A tryptophan near the start of the chain is the landmark of this site, a largely helical surface of aromatic and aliphatic side chains on a pentatricopeptide repeat-containing protein from flowering plants (Mesangiospermae). Our binder is a 76-residue miniprotein that meets it with two helices. All structures and binding outcomes here are computed, not measured.

The target: MCSNWALEQGRWIHGFIEENNIRIYTVIGTTLVDMHAKCGCIDKSLGIFRRVEDGDTALWTTIVCGLAMNEQTNKALELFSEMLTVAVKPDDITLVGVLSACNHGGLVEEGRMYFHSMKKVYGIEPKI

The starting binder: SSSDGDESASEKEARMIIRIAYWLTVWKKAFDFVMANPDDEDSPEVIYYKSLSDQARDALLNLDDDKLAELVALVQ

Backbone model:
Amino acid sequence: MCSNWALEQGRWIHGFIEENNIRIYTVIGTTLVDMHAKCGCIDKSLGIFRRVEDGDTALWTTIVCGLAMNEQTNKALELFSEMLTVAVKPDDITLVGVLSACNHGGLVEEGRMYFHSMKKVYGIEPKI
Amino acid sequence: SSSDGDESASEKEARMIIRIAYWLTVWKKAFDFVMANPDDEDSPEVIYYKSLSDQARDALLNLDDDKLAELVALVQ
Repeated sequence: MCSNWALEQGRWIHGFIEENNIRIYTVIGTTLVDMHAKCGCIDKSLGIFRRVEDGDTALWTTIVCGLAMNEQTNKALELFSEMLTVAVKPDDITLVGVLSACNHGGLVEEGRMYFHSMKKVYGIEPKI
Repeated sequence: SSSDGDESASEKEARMIIRIAYWLTVWKKAFDFVMANPDDEDSPEVIYYKSLSDQARDALLNLDDDKLAELVALVQ
């Protein structure tokens, strides 16, 4: 879906960062993850995500939502579980991404479980 | 602490991160516009935003902070 122009720019900046040994801070990483996910280049998004140290809620939400958008249900749920394991707090956008992944994957009972668990534990409720 | 050295090494990395953030600002604006207009490759606006992104890349390569700031201002 993404044009060659957008992909070339993404490849270029990633190479520039590596060549100059620049750490990928969460703001830079979040932007790059989001752009590649919207281009359908989810493997690139995952690669960038894994290089960010100490990612915040925005980064984790972005990759979870990106995976859901790219119909990678099992991977989205794996990363959501990992997010909880490292004690990064989900927000309402995270929940929407998780539920979207469950919906695309036909995981109705798992979606119910995530919804009630997040509402009960975190007080998070998606807006209709 | 003083063990992280003087301002030259840490400050150089910080300035490079700021330059990349400036580039990302220009590129994201161009990206969003191009993605919103997928069938208008020849439109003056698509050509303009792609040109701004190319200029930002060149400015980043040349460590041209004034040009990067100019380009960021054009997209905000």

The landmark is the target's Trp5, followed along the site by Trp12 and Phe16. Each mutant is made from the best design so far and compared with it. Substitutions are always in the binder, and target residues are identified as such.

We begin with Glu13 to Asp and Leu60 to Pro. Glu13, in the first helix, forms a salt bridge with target Arg23; Leu60, in the second, lies against target Trp12 and Phe16. The mutant ranks worse and is dropped. No reliable pose emerges. Proline may disrupt the helix, and the shorter aspartate may not reach the arginine.

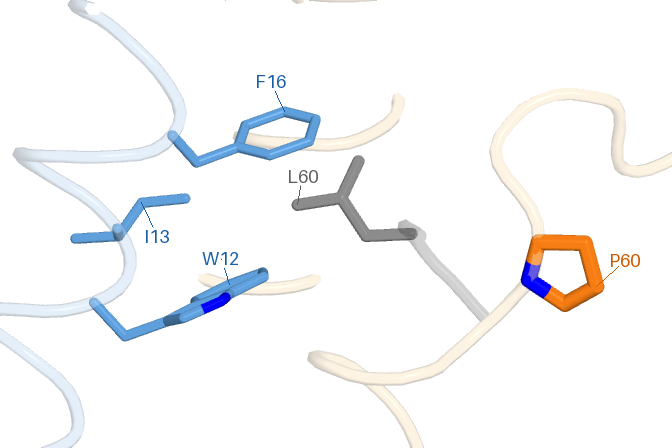
Leu60 to Pro, overlaid on the earlier pose near target Trp12 and Phe16, with the old side chain gray, the new one orange and target residues blue. In every panel, a dashed line is a polar contact in that particular model; the text goes by what most predictions agree on, which may be fewer bonds.

Next come Phe31 to Met and Arg57 to Glu. Phe31, in the first helix, touches target Ala6, Met35, Lys38 and Cys39, while Arg57, in the second, rests on target Trp12. Predicted binding is far weaker, and we discard the pair. The pose is again uncertain. One plausible cost is that arginine can lie favorably against an aromatic face, whereas a carboxylate does so poorly.

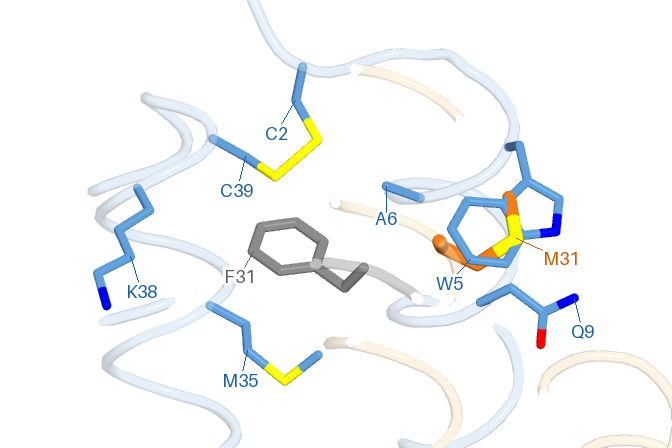
Phe31 to Met, overlaid on the earlier pose near target Ala6, Met35, Lys38 and Cys39.

Now take Phe31 to Ile with Met35 to Leu, where the binder's methionine touches target Met1. This mutant ranks better and becomes the best design so far. Ile31 keeps target Ala6 and Met35, and Leu35 meets target Lys38. Compact aliphatic groups may fit this end of the site more easily, though we cannot credit either alone.

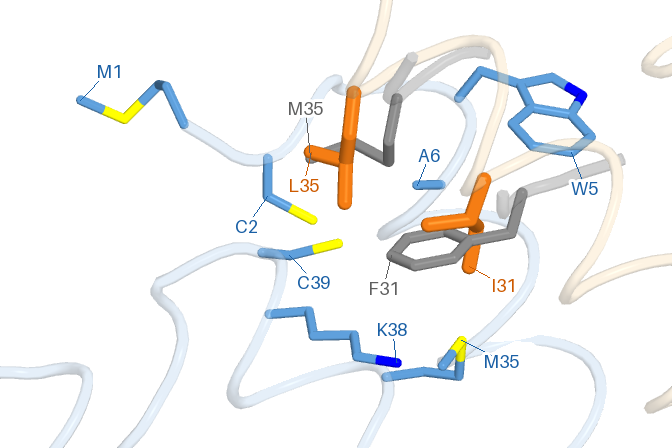
Phe31 to Ile and Met35 to Leu, with target Met1, Ala6, Met35 and Lys38.

Consider Trp23 to Phe and Lys28 to Ser, both in the first helix. Trp23 contacts target Gln9, Trp12 and Ile13, and Lys28 touches target Met35. The modelled interaction gets stronger, so both are carried forward. Phe23 retains target Trp12 and Ile13, Ser28 stays by target Met35, and binder Asp32 gains a salt bridge with target Lys38. Perhaps the smaller ring suffices, while removing a positive charge eases the approach to that lysine.

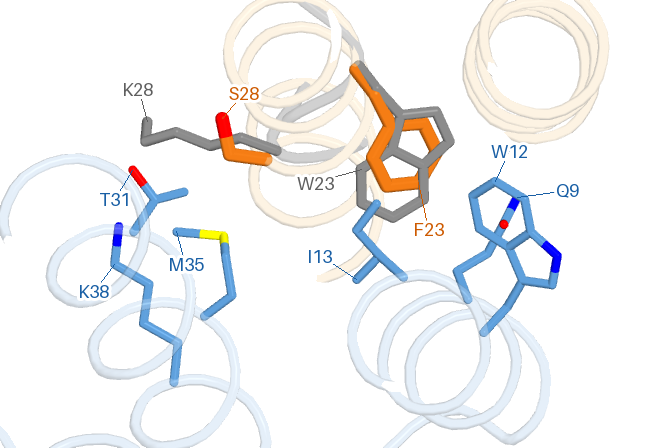
Trp23 to Phe and Lys28 to Ser, with target Trp12, Ile13, Met35 and Lys38.

The following mutant pairs Leu24 to Val with Ser53 to Asp. Leu24, midway along the first helix, reaches target Ile13, Ile28 and Thr31; Ser53, in the second, touches target Trp5 and hydrogen-bonds to target Gln9. Together they are expected to hurt, and neither is kept. Asp53 preserves the hydrogen bond, but Val24 reaches only the threonine, suggesting that it is too short.

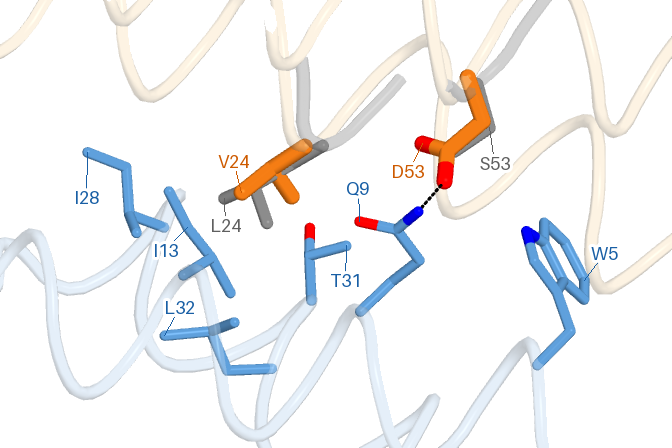
Leu24 to Val and Ser53 to Asp, with target Trp5, Gln9, Ile13, Ile28 and Thr31.

Leu24 to Phe puts a ring at the same spot, alongside Glu13 to Met, which replaces a hydrogen-bonding partner of target Tyr25. Predicted binding is weaker, and we set the mutant aside. Met13 trades that bond for contact with target Ile22. Phe24 keeps leucine's neighbors and adds target Leu32, so touching more does not guarantee a better rank.

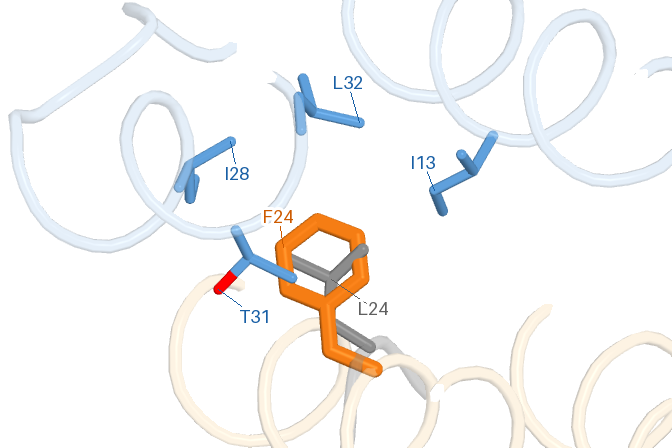
Leu24 to Phe, with target Ile13, Ile28, Thr31 and Leu32.

Leu24 to Phe appears again with Asp32 to Ser, changing the residue that pairs with target Lys38. This version ranks worse and is rejected. Ser32 finds no steady partner, and both Phe24 and binder Ile20 lose target Ile28. The missing salt bridge, the disturbed packing or both could be responsible.

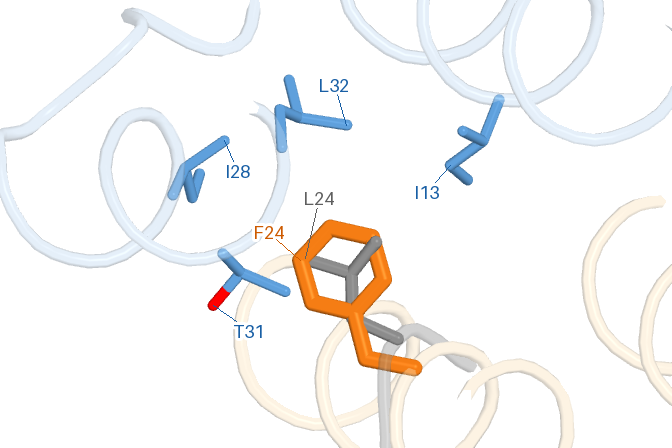
Leu24 to Phe, beside target Ile13, Ile28, Thr31 and Leu32.

Now try Phe23 to Asn, at the contact with target Trp12 and Ile13, and Asp32 to Ala, at the salt bridge. The modelled interaction gets far weaker, so we keep neither. Asn23 only grazes the hydrophobic pair, and Ala32 makes no lasting contact. A small polar amide is probably a poor cover for this patch, and the lost charge pair may add to the cost.

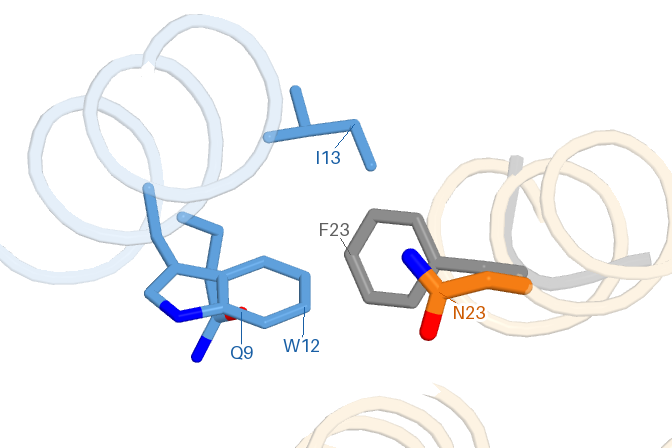
Phe23 to Asn, with target Gln9, Trp12 and Ile13.

Ile20 to Lys and Leu24 to Arg alter successive turns of the first helix. Ile20 sits among target Phe16, Ile17, Ile22 and Ile28, next to the patch under Leu24. The mutant is expected to be a far weaker binder and is discarded. It has no dependable pose, probably because burying charges among hydrocarbon side chains strips away their water without compensation.

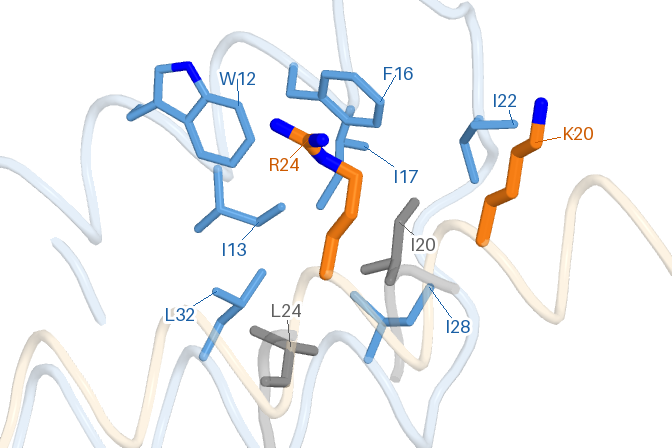
Ile20 to Lys and Leu24 to Arg, overlaid on the earlier pose near target Ile13, Phe16, Ile22 and Ile28.

Leu24 to Phe is next combined with Ala30 to Val, where the alanine touches target Trp5. The result ranks worse and is not retained. Val30 still meets the tryptophan, but binder Trp27 loses it, and binder Ile20 loses target Ile28. Phe24 has now fared worse with three different companions, which suggests, without proving, that the ring displaces its neighbors.

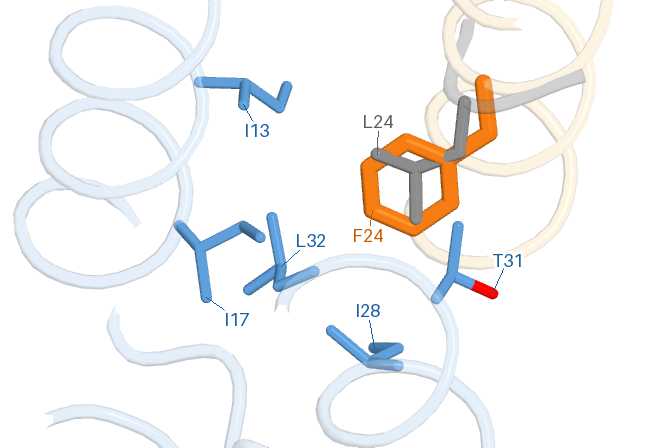
Leu24 to Phe, among target Ile13, Ile17, Ile28, Thr31 and Leu32.

Leu24 to Met and Asp32 to Glu keep the chemical character of the hydrophobic contact and the salt bridge. The pair is expected to hurt, and we drop it. Met24 gains target Leu32 but loses target Ile13, and Glu32 forms no steady bridge. Shape and reach seem to matter as well as chemical class.

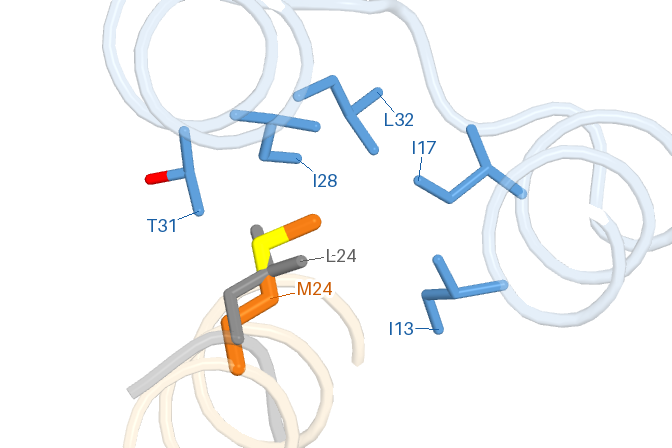
Leu24 to Met, with target Ile13, Ile28, Thr31 and Leu32.

Ile20 to Val and Leu60 to Gln change residues on different helices that both touch target Phe16. Predicted binding weakens, leaving the best design so far in place. Val20 exchanges target Ile22 for Ile13. Gln60 still lies on target Trp12 and Phe16, but its polar amide may suit those rings less well than leucine does.

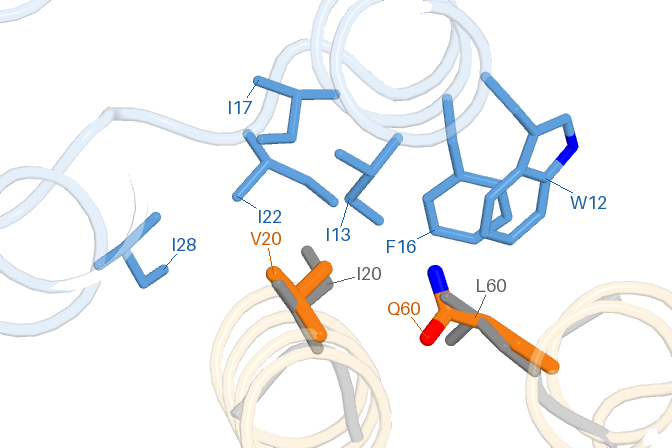
Ile20 to Val and Leu60 to Gln, with target Trp12, Ile13, Phe16 and Ile22.

Next are Ile17 to Val, at a first-helix contact with target Tyr25, and Asp54 to Ser, replacing a second-helix residue that hydrogen-bonds to target Trp5 and Gln9. The rank is about the same, and neither is adopted. Val17 keeps the tyrosine, while Ser54 just brushes the glutamine. Those hydrogen bonds may be worth little, since water can satisfy the same groups.

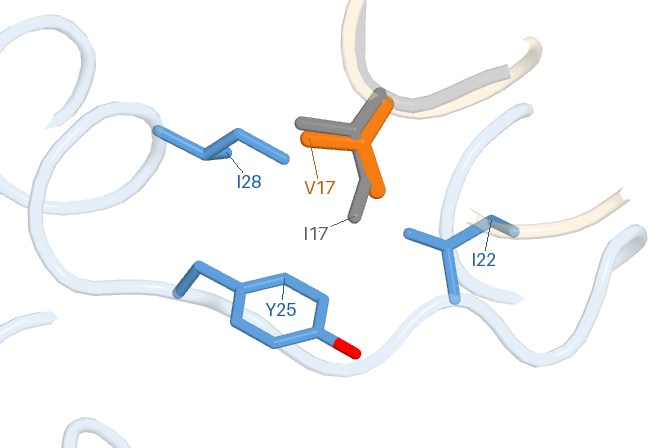
Ile17 to Val, with target Ile22, Tyr25 and Ile28.

Ile17 to Val and Ile20 to Val together trim the side chains facing target Tyr25 and Phe16. Predicted binding is essentially unchanged, so the isoleucines stay. Val17 holds the tyrosine, and Val20 again swaps target Ile22 for Ile13. Valine appears tolerable at both positions, making Gln60 the likelier cause of the earlier decline.

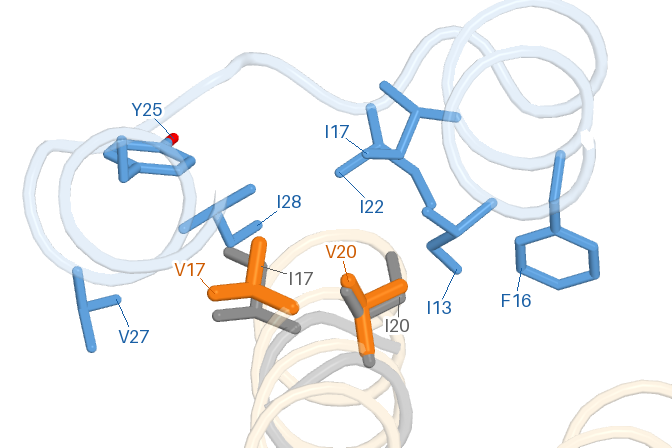
Ile17 to Val and Ile20 to Val, with target Ile13, Phe16, Ile22 and Tyr25.

Turn to Trp27 to Leu and Val34 to Glu in the first helix. Trp27 spans target Trp5, Gln9, Gly10, Leu32 and Met35, whereas Val34 has no steady partner. The mutant is expected to be a stronger binder and becomes the best design so far. Leu27 keeps target Trp5, Gln9 and Met35, Glu34 hydrogen-bonds to target Ser3, and binder Leu24 now reaches target Met35. Less bulk may let the helix settle, or the new bond may help.

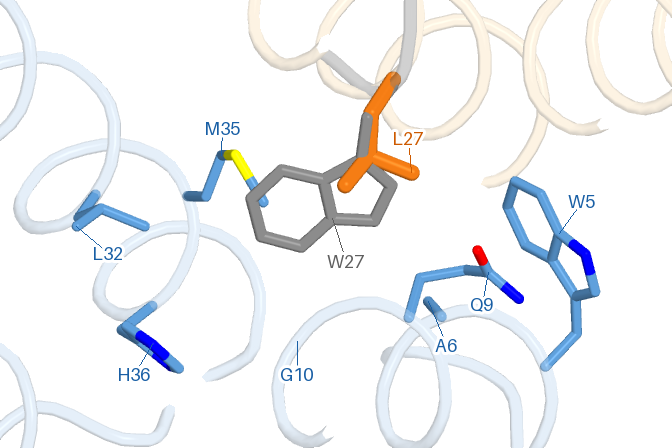
Trp27 to Leu, with target Trp5, Gln9, Leu32 and Met35.

On the second helix, Ser53 to Tyr and Arg57 to Val replace residues touching target Trp5 and Trp12, respectively. This mutant ranks far worse and is rejected. Tyr53 adds contact with target Ile13 and hydrogen bonds to target Gln9, and Val57 still touches target Trp12, but binder Leu61 loses target Phe16. The contacts do not readily explain so large a fall; crowding by tyrosine or the loss of arginine may contribute.

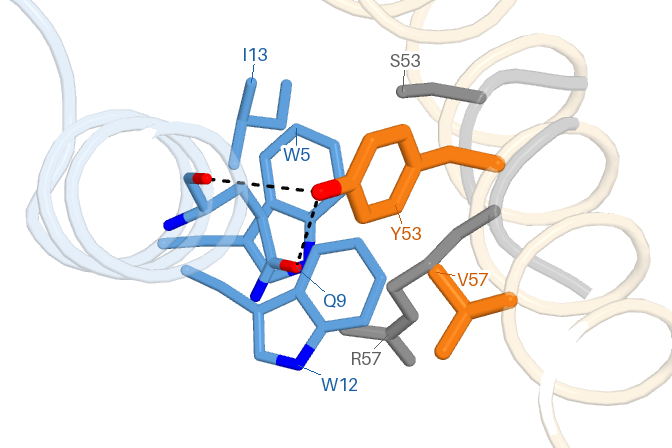
Ser53 to Tyr and Arg57 to Val, with target Trp5, Gln9, Trp12 and Ile13.

Met16 to Leu changes a first-helix contact with target Phe16 and Ile22, and Asp54 to Glu lengthens a residue now only skimming target Trp5 and Gln9. The modelled interaction holds about steady, and the pair is not adopted. Leu16 adds target Asn20, and Glu54 hydrogen-bonds to target Trp5. Both positions seem to allow some latitude.

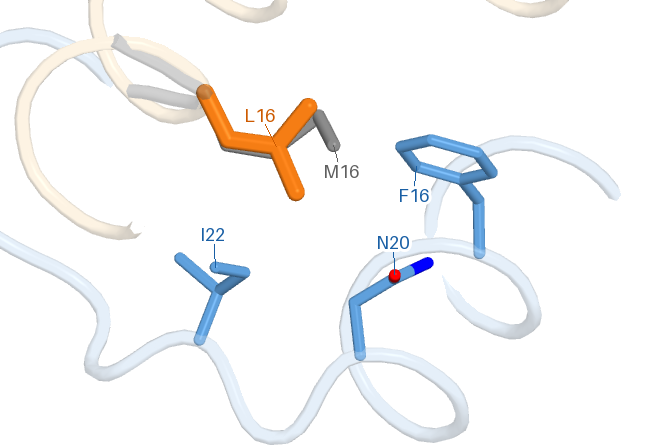
Met16 to Leu, with target Phe16, Asn20 and Ile22.

The best design overall carries Phe23, Leu27, Ser28, Ile31, Glu34 and Leu35. It ranks far better than the start, and its interface is predicted with confidence.

Its sequence: SSSDGDESASEKEARMIIRIAYFLTVLSKAIDFELANPDDEDSPEVIYYKSLSDQARDALLNLDDDKLAELVALVQ

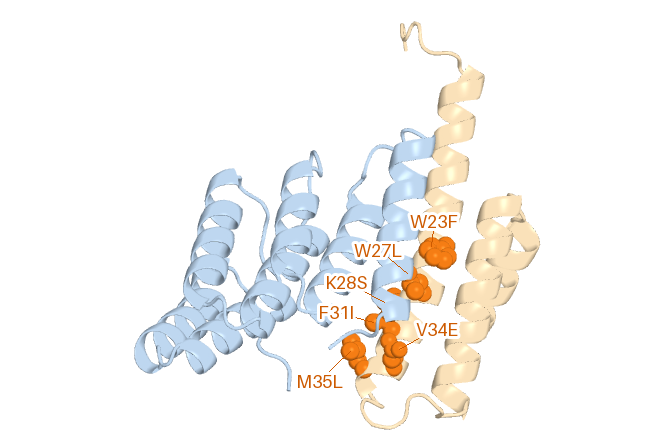
The final complex, with the target pale blue, the binder pale orange and side chains that differ from the start as orange spheres.

What does this target want? The predictions favor a hydrophobic stripe of moderate bulk along the binder's first helix: isoleucine or valine at 17 and 20 toward target Tyr25, Phe16 and Ile28, phenylalanine at 23 against target Trp12 and Ile13, and leucine at 24 between target Ile13 and Leu32. Toward target Trp5, Ala6 and Met35, they favor Leu27 and Ile31 over the original aromatics, with Leu35 beyond. Polar partners belong at the edges, with Ser28 and Asp32 facing target Lys38, Glu34 facing target Ser3, and Glu13 bonding to the backbone of target Arg23. On the second helix, the predictions favor keeping Ser53 beside target Trp5, Arg57 on target Trp12, and Leu60 and Leu61 over target Trp12 and Phe16.

They disfavor charged or polar groups at 20, 23, 24 and 60, proline within the helix, resizing Leu24, and giving up Asp32 or Arg57. Since every mutant changes two residues, each preference for a single position remains an inference.